# Substitutions in a minibinder against S-adenosylmethionine decarboxylase

The target was a bacterial S-adenosylmethionine decarboxylase proenzyme, the precursor of an enzyme of polyamine synthesis.

Target sequence: MSNGRHLILDLYECDQAILDNYEELERLLEVALNMAGANILRIFGEKFQPQGVTLLALLAESHASIHSWPELGYAAIDLYTCGDTTNTHKAAEFLKTKLKSKRSEEKELVRSTTPQ

The site was mostly a β-sheet face, with exposed hydrophobic residues such as F44, L56, L58 and W69, and F48 on an adjoining loop. A 64-residue minibinder lay against it through two helices.

Starting binder: GKSEEEIKELEAREEAYKKLYKQAMELAKEFEEKGDEEKVETLLELIEISFKDQQAMFEYLKSQ

Co-folded model of the target and the binder:
């Protein structure tokens, strides 16, 4: 991994119907990746029975994913991007809002000398 | 002790991962034919991360 940033987003207490909607999650992931400045090559995935979605995104220099567990109200999201933390945080807030998450955890790993 | 419903859900998730793996390998073949080994490696990493996340959740719920 040589990209600049990795955003790890855990969303809890999400809207369960949205989490089980493959087409909606695919659209939301695409919007979020565009907000983060990613160059999307392909998004693909699978709808699980009876519920749940996994979406994987191949980007020009990195990748992203979303896994949903509608029975738990939980979504696990990984965004690997280059560069702009402001746009990456905008993408995270977009997803929190659209999935109606009431509780979330966000962690970002960056290559920086500042946090010492 | 998993209930019958939990076992069926886990089996269905495993089948879904097999289909997802097939999609990733078909894409990897396209990039391999272009000589883009880096994209092939990325696709394999995506599938491994996805499977690892699923396994970790399952094992966590089962652990004592």

All structures and binding effects described here are model predictions, not experimental findings. Each trial was compared with the parent sequence, the best design up to that point.

## Trial 1: K39M and M57H

Predicted affinity was reduced after substituting K to M at position 39 and M to H at position 57, so the parent stayed. On helix 2, M39 still packed against target L41, L58 and A60 but lost lysine's hydrogen bond to the A60 backbone. H57 hydrogen-bonded to target W69 but gave up methionine's contact with Y74. Either loss could have mattered.

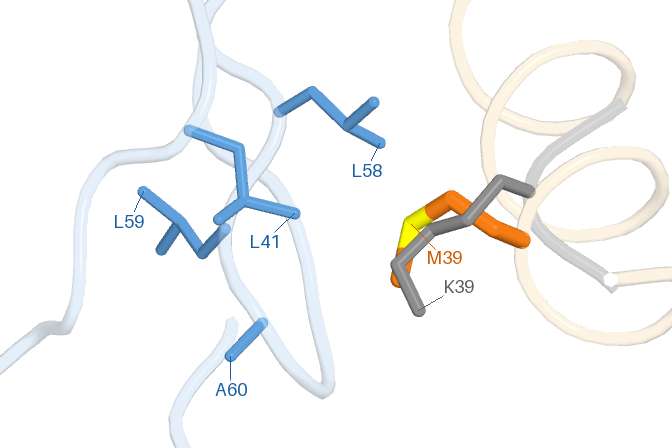
K39M beside target L41, L58, L59 and A60, with the old side chain gray, the new one orange and target residues blue. These views use one predicted model apiece and draw its polar contacts as dashes; the text follows the consensus of the predictions, so the two can differ.

## Trial 2: A12E

Computed binding was essentially unaltered by A to E at position 12, and the parent stood. The longer side chain on helix 1 rested against target Q49, which alanine had only grazed, while binder Q54 lost contact with W69. The added peripheral contact apparently offered little.

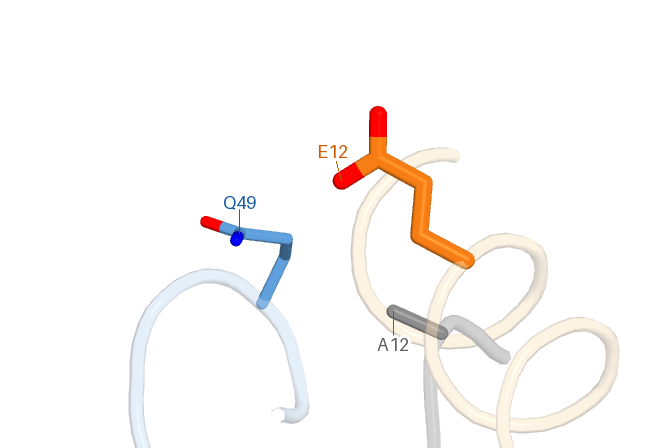
A12E beside target Q49.

## Trial 3: Y17A and K39H

Predicted binding improved with Y to A at position 17 and K to H at position 39, and both were carried forward. A17 still touched target F48. H39 lost target L58 but kept L41 and the A60 backbone hydrogen bond. Elsewhere, binder R13 gained a hydrogen bond to the target S68 backbone, and binder Y21 reached L56. Removing the bulky tyrosine may have let helix 1 settle differently, although neither substitution was tested alone.

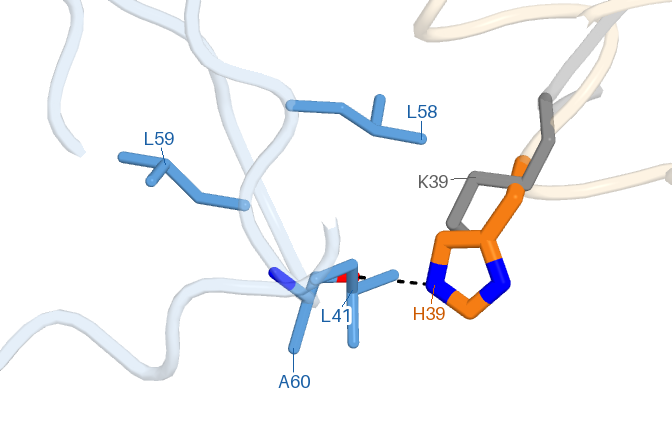
K39H beside target L41, L58, L59 and A60.

## Trial 4: R13E and L20A

Together, R to E at position 13 and L to A at position 20 were a large predicted loss for binding and were discarded. The variant had no reliable pose. In the parent, R13 had packed against target F48, G52 and W69, and L20 against F44, G45, E46 and T54. Reversing one residue's charge and truncating the other probably undermined helix 1's hold.

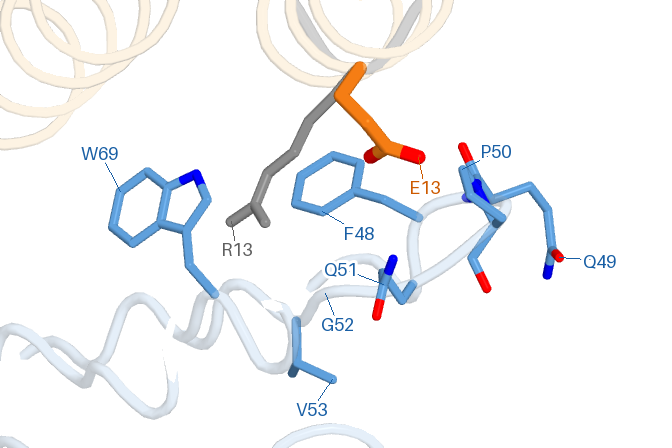
R13E, with the variant laid onto the parent's pose, near target F48, G52 and W69.

## Trial 5: R13K and M57L

Introducing R to K at position 13 and M to L at position 57 sharply lowered predicted affinity, leaving the parent in place. K13 kept target F48, hydrogen-bonded to the Q51 backbone and formed a salt bridge with E71, but lost G52, S68 and W69. L57 retained target W69 without Y74. Positive charge at 13 did not preserve this variant, though the leucine may have shared the blame.

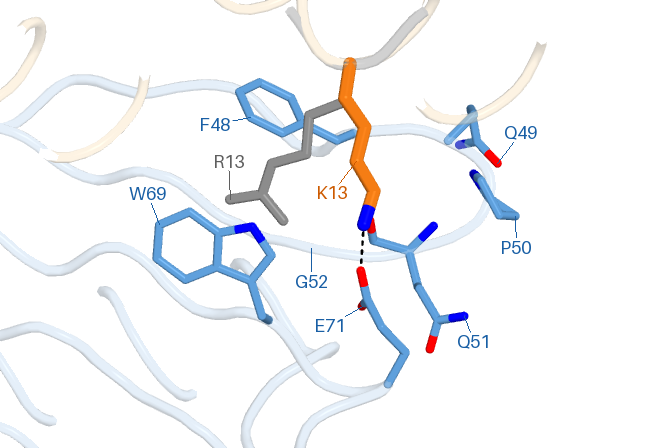
R13K near target F48, Q51, W69 and E71.

## Trial 6: Y21L and F58I

Modelled affinity fell after Y to L at position 21 and F to I at position 58, and neither was kept. Y21 had packed against target L56 and F58 had brushed W69, but neither smaller replacement held a steady contact. Binder A17 also lost F48, so the aromatic rings may have helped seat the helices.

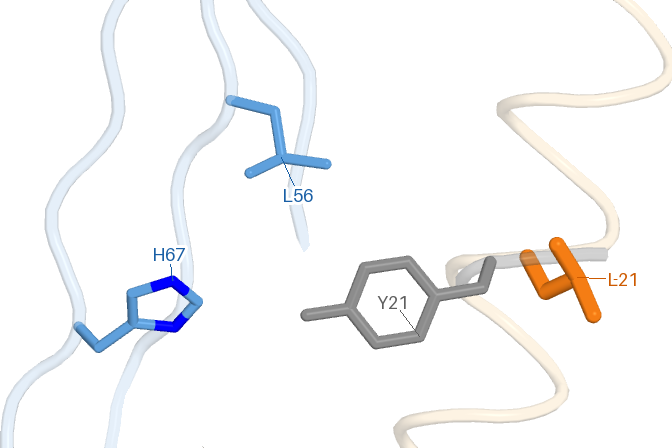
Y21L near target L56 and H67.

## Trial 7: L27F and T42N

Much weaker binding was computed for L to F at position 27 with T to N at position 42, and the pair was dropped. F27 added target L41 and L58 to leucine's contacts with R42 and F44, while N42 lost threonine's packing against L58, S62 and H63. The pose shifted and binder F31 left L58, possibly because the new ring crowded that patch.

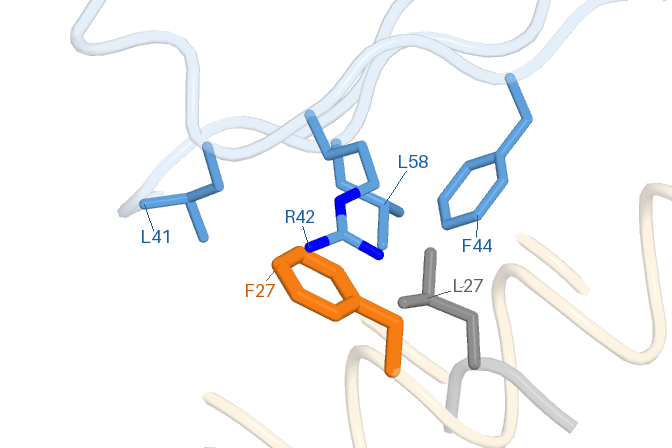
L27F among target L41, R42, F44 and L58.

## Trial 8: L10I and Q23E

Binding was predicted to improve with L to I at position 10 and Q to E at position 23, and this became the parent. Neither helix 1 position held a steady target contact before or after. Binder L20 regained L56, and R13 exchanged its G52 and S68 contacts for a Q51 backbone hydrogen bond and an E71 salt bridge. Any benefit seemed indirect, and the contacts did not establish its cause.

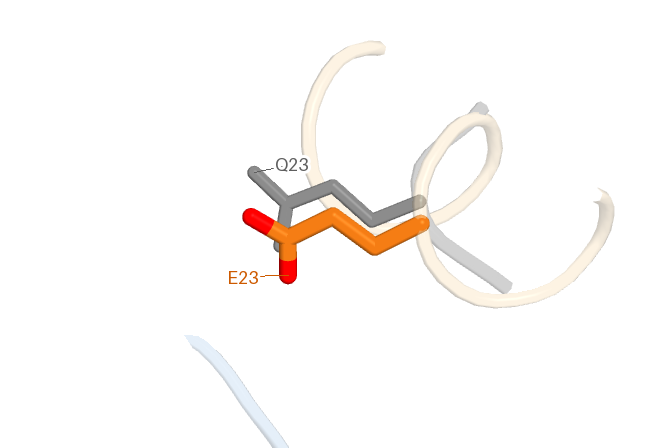
Q23E, with no target residue close enough to be drawn.

## Trial 9: A17I

A to I at position 17 was a predicted gain for binding and was carried forward. Isoleucine kept target F48 and also reached T54, plausibly filling space left by alanine with less bulk than the original tyrosine. Binder E23 and L43 picked up target F44, and R13 returned from Q51 and E71 to the S68 backbone.

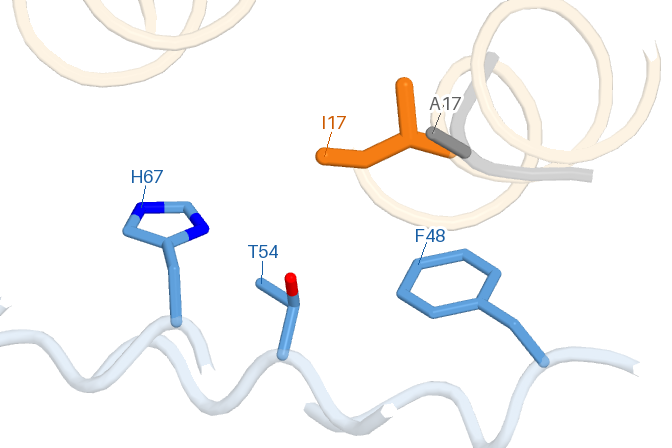
A17I near target F48, T54 and H67.

## Trial 10: Y21F and D53I

Introducing Y to F at position 21 and D to I at position 53 kept predicted affinity about level, so the parent remained. F21 lost tyrosine's contact with target L56. On helix 2, I53 removed a negative charge near target D78 and packed against H67 and W69. The effects might have cancelled, or both might have been small.

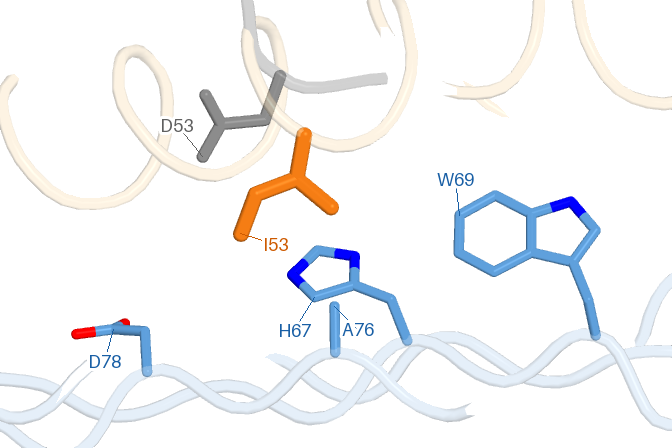
D53I near target H67, W69, A76 and D78.

## Trial 11: D53I

Predicted affinity was about unchanged after D to I at position 53 alone, which was not retained. I53 again packed against target H67 and W69, but binder F58 and L61 lost W69, and Q54 lost its hydrogen bond to H67. The isoleucine seemed to trade contacts with its neighbours, and the result suggested that Y21F had mattered little too.

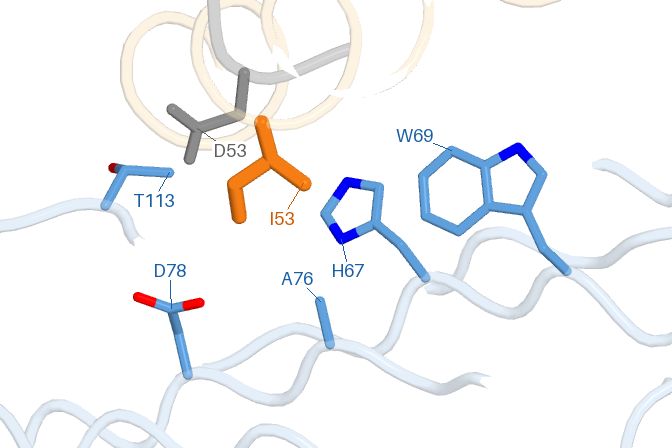
D53I alone, near target H67, W69 and D78.

## Trial 12: I7L and T42N

Computed binding barely moved for I to L at position 7 with T to N at position 42, and the parent stood. Position 7 made no steady target contact either way. N42 kept target S62 but lost L58 and H63. This tolerance pointed toward F27 as the problem in trial 7, although the parent had since changed.

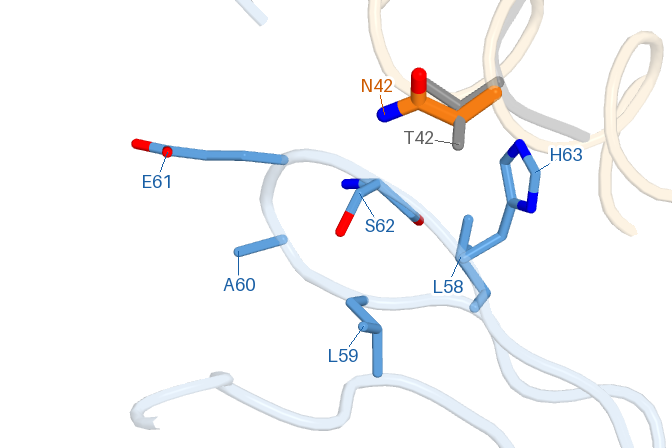
T42N near target L58, S62 and H63.

## Trial 13: L20M and F58M

Predicted binding worsened greatly with L to M at position 20 and F to M at position 58, and both were discarded. M20 kept target G45, E46, T54 and L56 but lost F44, while M58 lost phenylalanine's contact with W69. Flexible methionines may have fitted these aromatic surfaces less well than a branched leucine and a rigid ring.

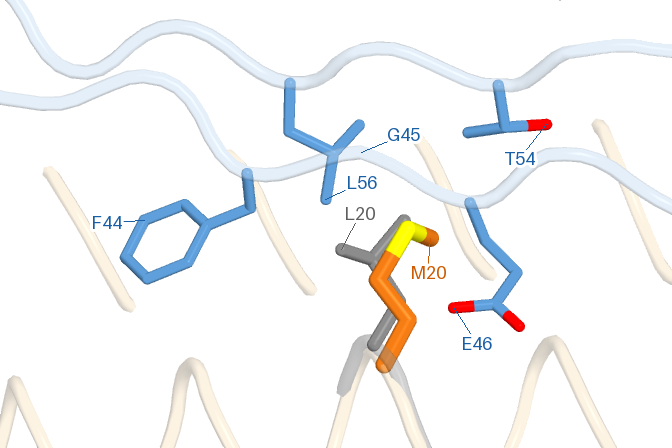
L20M among target F44, G45, E46, T54 and L56.

## Trial 14: T42H and L46Q

T to H at position 42 with L to Q at position 46 was a large modelled loss for binding and was not kept. H42 left target L58, S62 and H63 and only grazed Y80. Q46 retained target H63 but lost L56, and the pose shifted. A polar amide probably suited that hydrophobic patch poorly, though histidine's bulk could also have displaced helix 2.

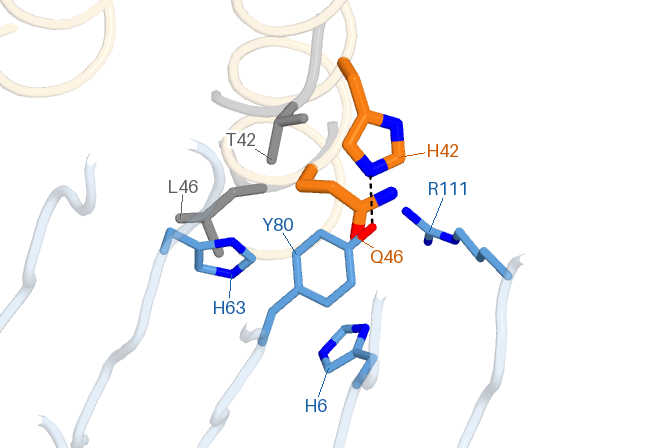
L46Q and T42H, with the old binder laid onto the new pose, near target H6, H63, Y80 and R111.

## Trial 15: R13M

Introducing R to M at position 13 greatly lowered predicted affinity, so arginine stayed. Methionine still packed against target F48 and W69 but lacked the charge and the hydrogen bond to the S68 backbone. This isolated substitution indicated that packing was insufficient here and that arginine's guanidinium group mattered.

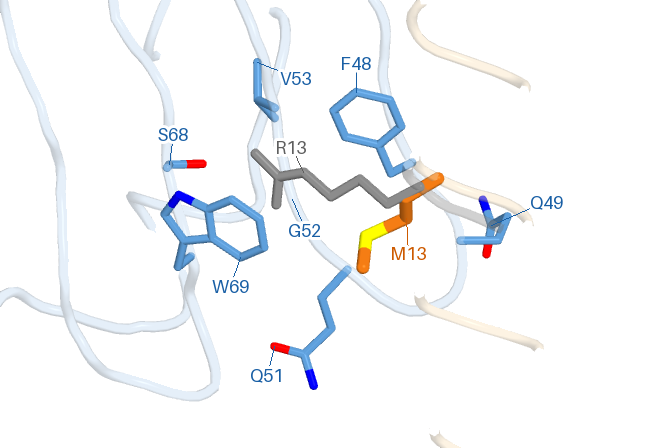
R13M near target F48, S68 and W69.

## Trial 16: R13Q and L61V

Predicted affinity was greatly reduced after R to Q at position 13 and L to V at position 61, and the parent was retained. Q13 kept only target F48, losing W69 and the S68 hydrogen bond. The shorter V61 also left W69 and merely brushed L72. Glutamine probably lacked arginine's reach and charge, but the valine may have contributed.

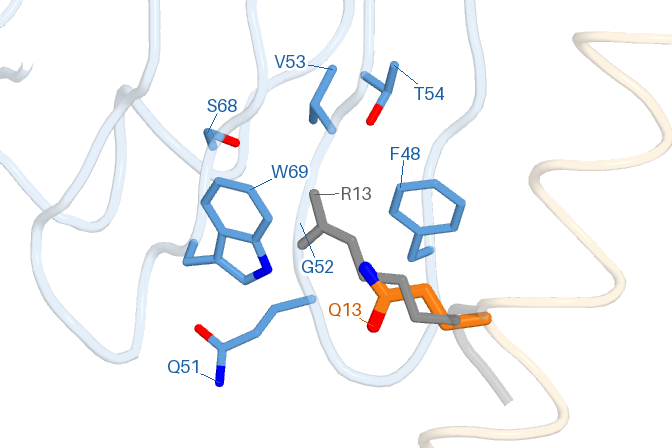
R13Q near target F48, S68 and W69.

## The final design

The best design came from trial 9 and carried I10, I17, E23 and H39. It was predicted to bind far better than the start, with a confidently modelled interface.

Final binder: GKSEEEIKEIEAREEAIKKLYKEAMELAKEFEEKGDEEHVETLLELIEISFKDQQAMFEYLKSQ

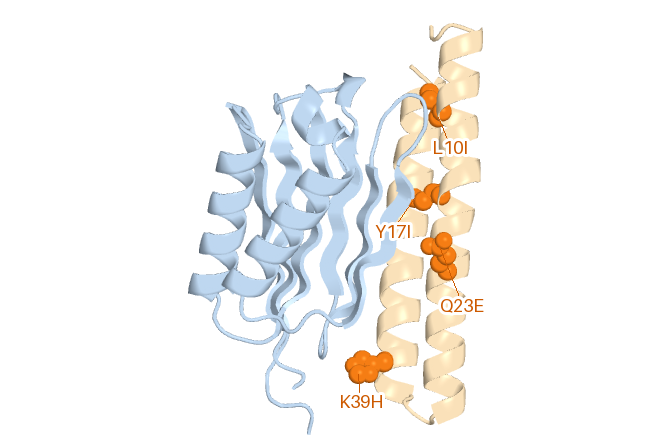
The final complex, with the target pale blue, the binder pale orange and side chains that differ from the start as orange spheres.

## What this target wants from a binder

On helix 1, the predictions favored arginine at 13, which combined packing on target F48 and W69 with polar contacts to S68, or to Q51 and E71. Every variant lacking it fared far worse. They preferred isoleucine to alanine at 17, against target F48 and T54. Paired substitutions also supported leucine at 20 and 27, flanking target F44.

On helix 2, where the evidence came mostly from pairs, they favored a residue at 39 able to hydrogen-bond to the target A60 backbone, and leucine at 46 against L56 and H63. M57, F58 and L61 supplied hydrophobic cover for target W69. Binder positions 12 and 53 tolerated the changes tried, as did position 42 with asparagine.

The predictions argued against replacing R13 and, less directly, against extra bulk at 27, a polar residue at 46, or stripping contacts from target F44 and W69. Added contacts did not by themselves ensure better predicted binding.